User: The target is a DUF4258 domain-containing protein from Rubrobacter taiwanensis: MCYTMGMEIDFTIHAAQRMERRDVSEEVILDTILFPDQVEPHPERGVVHYLKAMRFREGRNIRAGRVLRVVVNEEAAPRRVVSLYPDRRVRV

The starting minibinder has 65 residues: MKIALTFAQAEKRIVNAVLRESLSEKEYDRLWDALPDNIGKPGYFIFDEDTNELYFIPASAAQLQ

What is the site like?

Model: It spans helices and strands of the target and is rich in arginine, with histidines, valines and a tyrosine among the charges. All structures and outcomes here are computed predictions, untested by experiment.

User: Does E11L strengthen the binder's hold on the target?

Model: No, predicted binding gets weaker. The edit replaces an acid in the binder's first helix with a hydrophobic side chain. Neither this design nor the start, our baseline, is placed reliably on the target, so contacts cannot explain the loss.

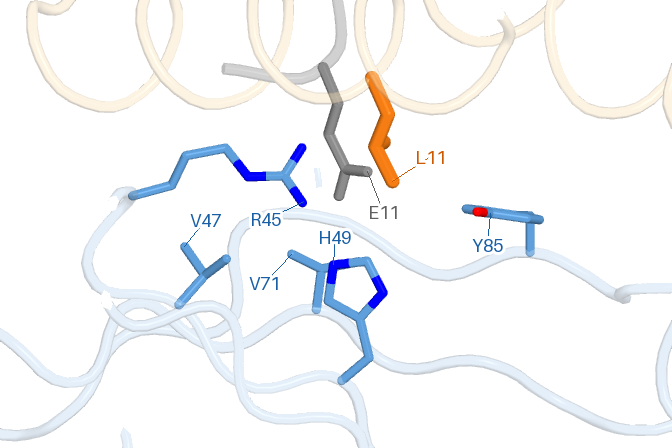
E11L, with the old side chain gray, the new one orange, and target Arg45, Val47, His49, Val71 and Tyr85 blue. Each close-up shows one of several predicted models, with close polar atoms joined by dashes; the text goes by what most predictions agree on, which may be fewer bonds.

User: Tell me plainly whether D29L helps or harms binding.

Model: It harms predicted binding. The second helix loses a negative charge, which may matter against so many arginines, but the binder's placement remains uncertain.

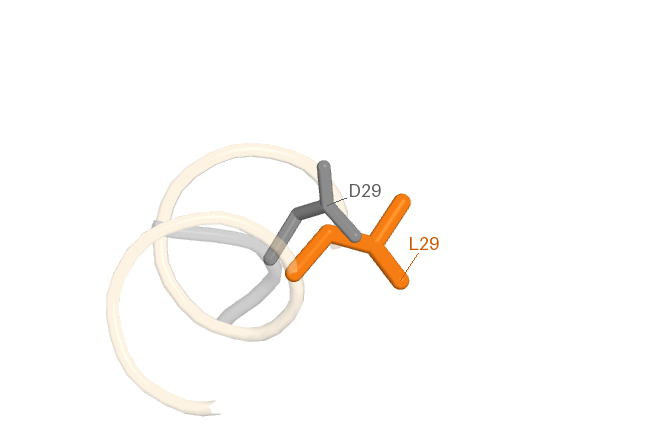
D29L, with the old binder laid onto the new pose and no target residue near enough to draw.

User: Does L19Q reduce affinity?

Model: Yes, it reduces predicted affinity. Glutamine puts a polar amide where the first helix has a leucine. Hydrophobic character may be useful here, though there is no dependable pose to confirm it.

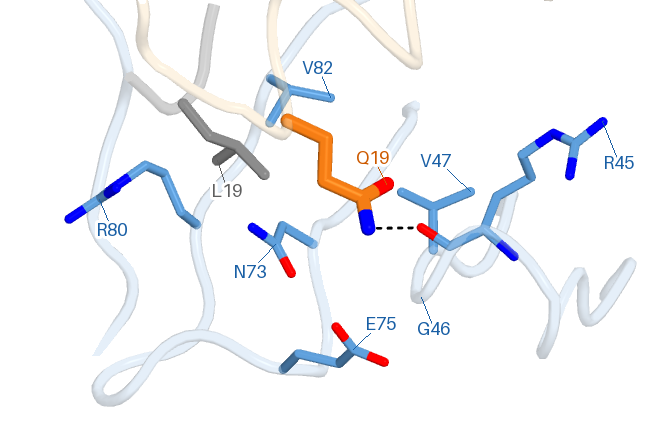
L19Q with target Arg45, Val47, Asn73, Arg80 and Val82.

User: Does E25D strengthen the hold?

Model: No, modelled binding stays roughly where it is, and the baseline keeps Glu25. Aspartate shortens this second-helix side chain but preserves its charge, which may be why little changes. The docking is still unresolved.

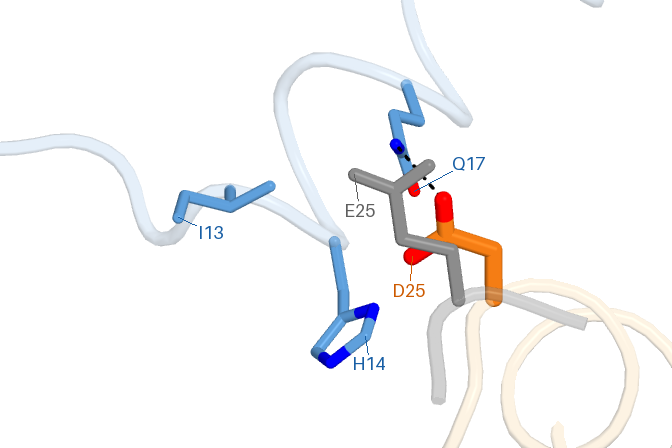
E25D with target Ile13, His14 and Gln17.

User: Does E11Q help or harm?

Model: It harms computed binding. Glutamine keeps roughly the shape of glutamate without the charge. Since leucine also loses here, the acid itself probably matters, although no trustworthy contacts show why.

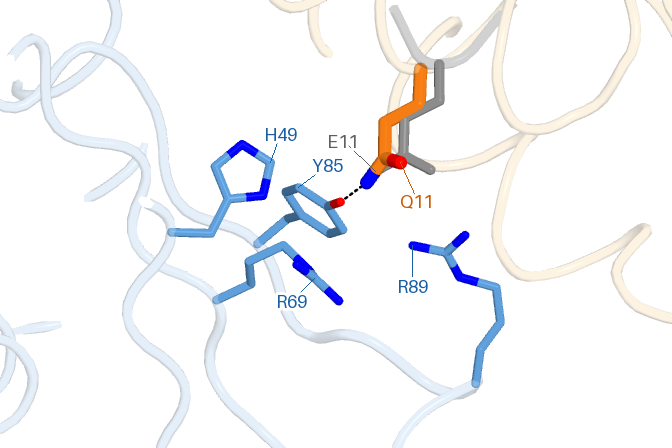
E11Q, with the old binder laid onto the new pose, beside target His49, Arg69, Tyr85 and Arg89.

User: Does D33T lower affinity?

Model: Yes, expected affinity falls. Threonine removes an acid from the second helix, and its branched side chain is a modest helix former. Without a settled pose, the cause stays open.

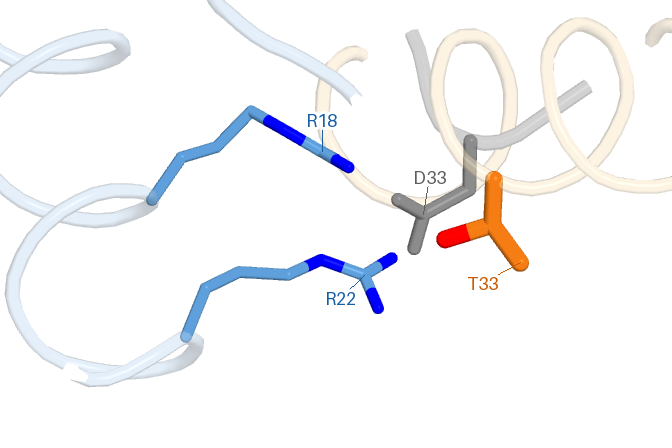
D33T with target Arg18 and Arg22.

User: Does D29Y tighten binding?

Model: No, binding is predicted to weaken, and the placement is again unclear. Both an aromatic ring and leucine fare worse than binder Asp29, suggesting that bulk is no substitute for its charge.

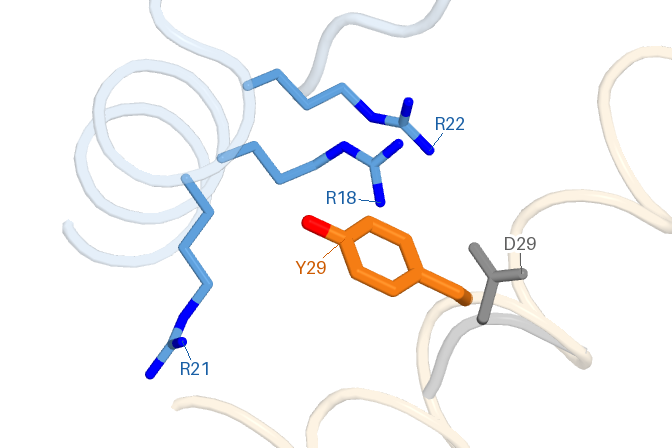
D29Y, with the old binder laid onto the new pose, beside target Arg18, Arg21 and Arg22.

User: Tell me whether V15L helps or harms.

Model: It harms modelled binding. This first-helix position stays hydrophobic but grows by a carbon and changes shape. It may have limited room, though the pose is too uncertain to demonstrate crowding.

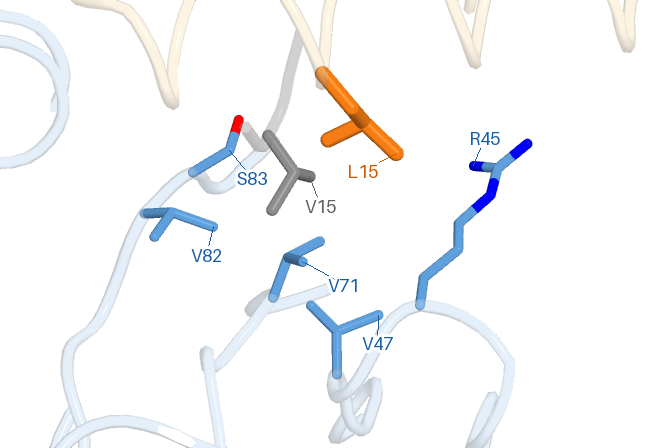
V15L with target Arg45, Val47, Val71, Val82 and Ser83.

User: Does L19K reduce affinity?

Model: Yes, predicted affinity drops. There are no reliable contacts to compare, but lysine and glutamine both lose to binder Leu19, which points to a preference for a nonpolar side chain.

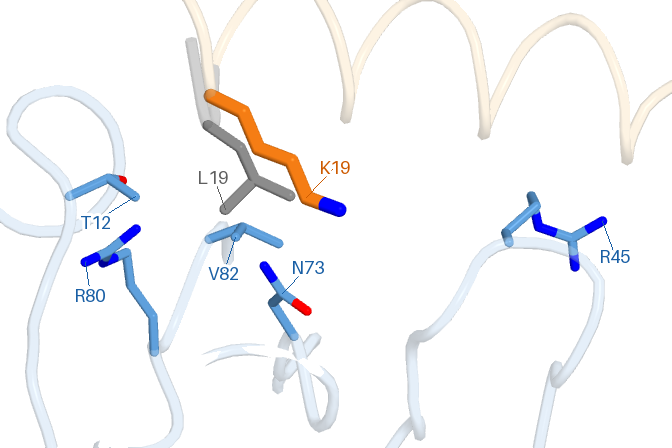
L19K with target Thr12, Arg45, Asn73, Arg80 and Val82.

User: Does E21K give a stronger hold?

Model: No, the computed hold is weaker. The edit turns a binder loop residue from negative to positive, plausibly a poor match for an arginine-rich site. The binder still has no well-defined placement.

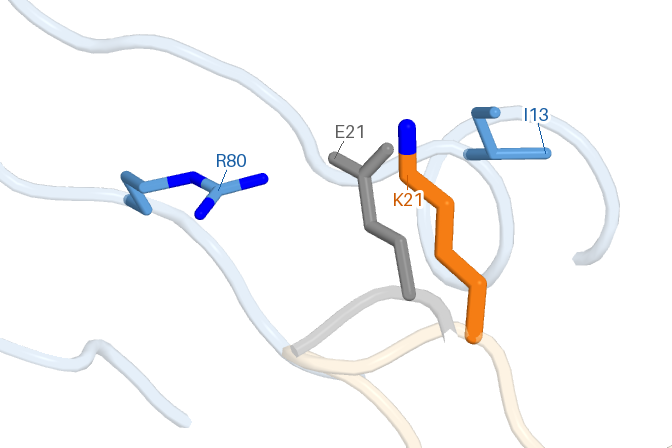
E21K with target Ile13 and Arg80.

User: Plainly, does I39E help or harm?

Model: It helps predicted binding, and this design becomes the baseline. With isoleucine in this binder loop there is no reliable pose. Now there is one, in which Glu39 forms salt bridges with target Arg69 and Arg89 and rests against the latter, though it also lies near the like-charged target Asp87. Removing a bulky hydrophobic group from such charged surroundings may account for the gain.

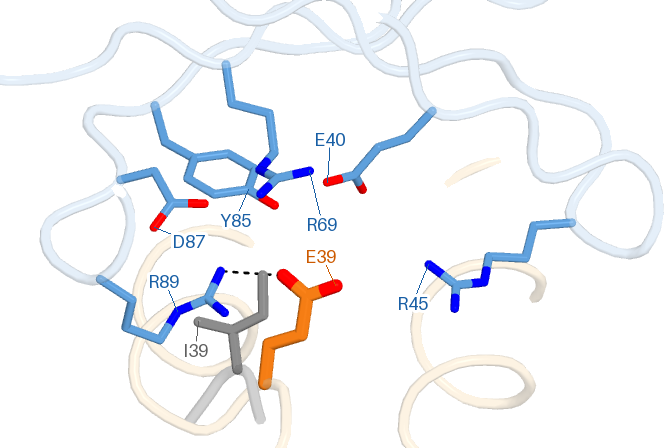
I39E, with the old binder laid onto the new pose, beside target Glu40, Arg69, Asp87 and Arg89.

User: Does adding Y28L reduce affinity?

Model: No, it raises predicted affinity, making I39E/Y28L the baseline. In the second helix, both tyrosine and leucine lie against target His14, while neighbouring binder Asp29 gains packing against target Arg21. The smaller side chain may let the helix settle more snugly.

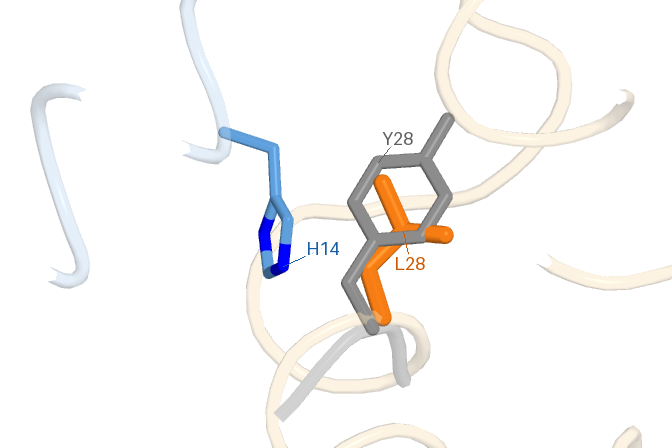
Y28L with target His14.

User: Does E39A strengthen binding?

Model: No, predicted binding stays about level, so the baseline stands. There, binder Glu39 pairs with target Arg89 but sits near target Asp87. Alanine gives up both attraction and repulsion and only grazes Arg89. The two effects may cancel, or both may be small.

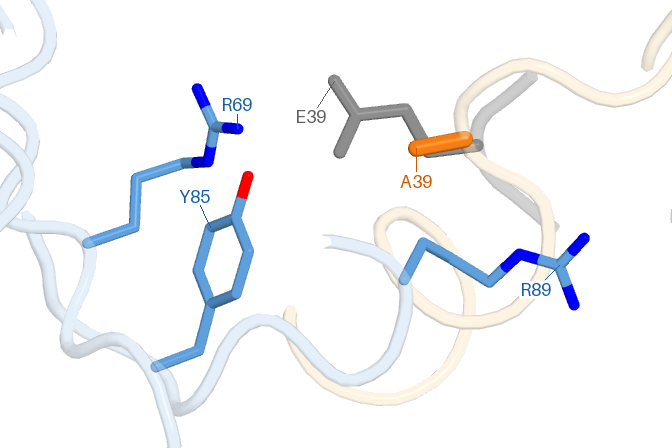
E39A with target Arg69, Tyr85 and Arg89.

User: Is E39Q a help or a harm?

Model: Neither, really, in the predictions, and Glu39 stays. Glutamine trades the charge interactions for a backbone hydrogen bond and packing with target Arg89. With glutamate, alanine and glutamine all comparable, the earlier gain probably owes more to losing isoleucine than to making a salt bridge.

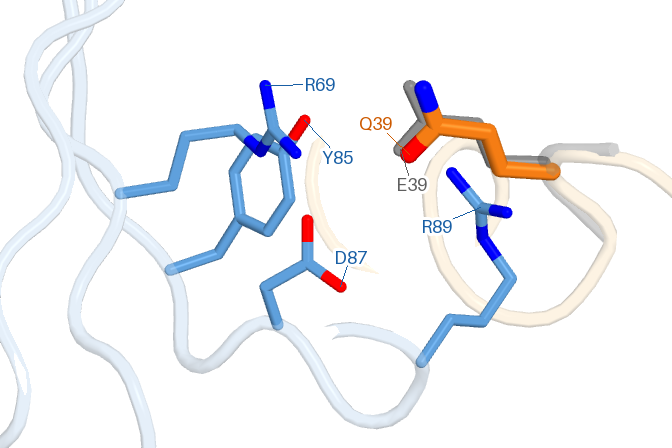
E39Q with target Arg69, Tyr85, Asp87 and Arg89.

User: Does T6D cost any affinity?

Model: No, computed affinity is about the same, and the edit is not kept. Neither residue at this binder loop position makes lasting contact with the target, so extra negative charge here seems to offer little.

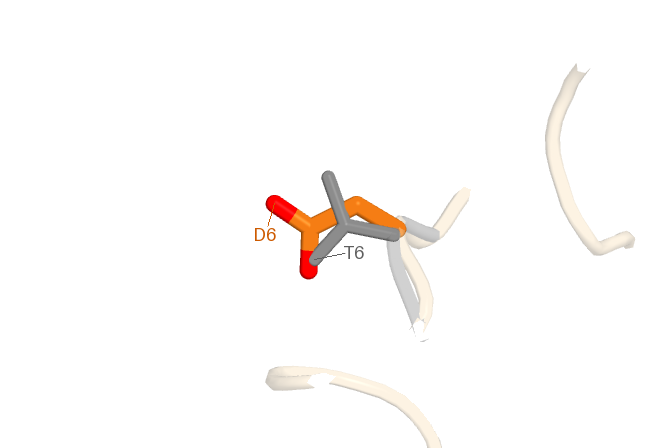
T6D, with no target residue near enough to draw.

User: Does P36F strengthen the hold?

Model: Yes, it greatly strengthens predicted binding and joins the baseline. In the second helix, Pro36 touches only target Tyr85, whereas phenylalanine also reaches target His49, Arg69 and Val71. Its broad ring probably covers a patch that proline cannot, and replacing proline may also ease the helix.

Other contacts shift too. Binder Leu19 and Trp32 now lie against target Val82, while binder Val15 leaves it, and binder Asp29 gains a backbone hydrogen bond with target Arg18.

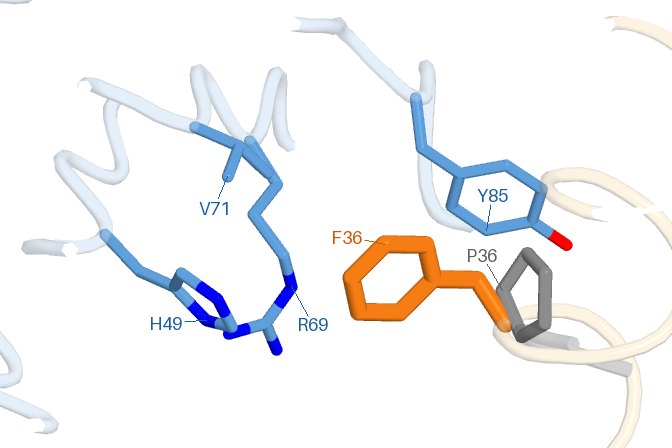
P36F with target His49, Arg69, Val71 and Tyr85.

User: Which design is best overall?

Model: I39E/Y28L/P36F is predicted to bind far better than the start, with a confidently modelled interface. Its sequence is: MKIALTFAQAEKRIVNAVLRESLSEKELDRLWDALFDNEGKPGYFIFDEDTNELYFIPASAAQLQ

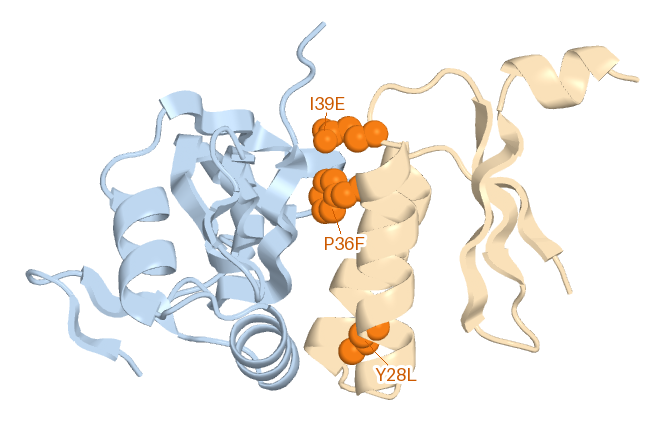
The final complex, with the target pale blue, the binder pale orange, and the I39E/Y28L/P36F side chains as orange spheres.

User: What does this target want from a binder?

Model: The predictions favor a hydrophobic centre bordered by acids. At the centre are two aromatic binder residues: Phe36 on the patch around target Val71 and Tyr85, and Trp32, which lies against target Val71 and Val82 and hydrogen bonds to His14 and Ser83. Smaller nonpolar side chains extend the contact, with binder Val15 on target Val47, binder Val18 and Leu19 on target Val82, and binder Leu28 on target His14. Trp32 and Val18 are never varied, so their roles rest on contacts alone.

Around the centre, the acids meet the target's arginines. Binder Glu11 pairs with Arg45, binder Glu25 with Arg21, binder Asp29 with Arg18, Arg21 and Arg22, and binder Asp33 with Arg18 and Arg22. These pairings may explain the early losses at 11, 29 and 33, although those designs lack reliable poses. Binder position 25 tolerates either acid in the starting design, and position 39 does about equally well with glutamate, glutamine or alanine.

The predictions argue against removing the binder's acids at 11, 29 or 33, reversing the charge at 21, making 19 polar, or enlarging Val15 to leucine. They favor leucine over tyrosine at 28, a small or polar residue over isoleucine at 39 and, most strongly, phenylalanine over proline at 36.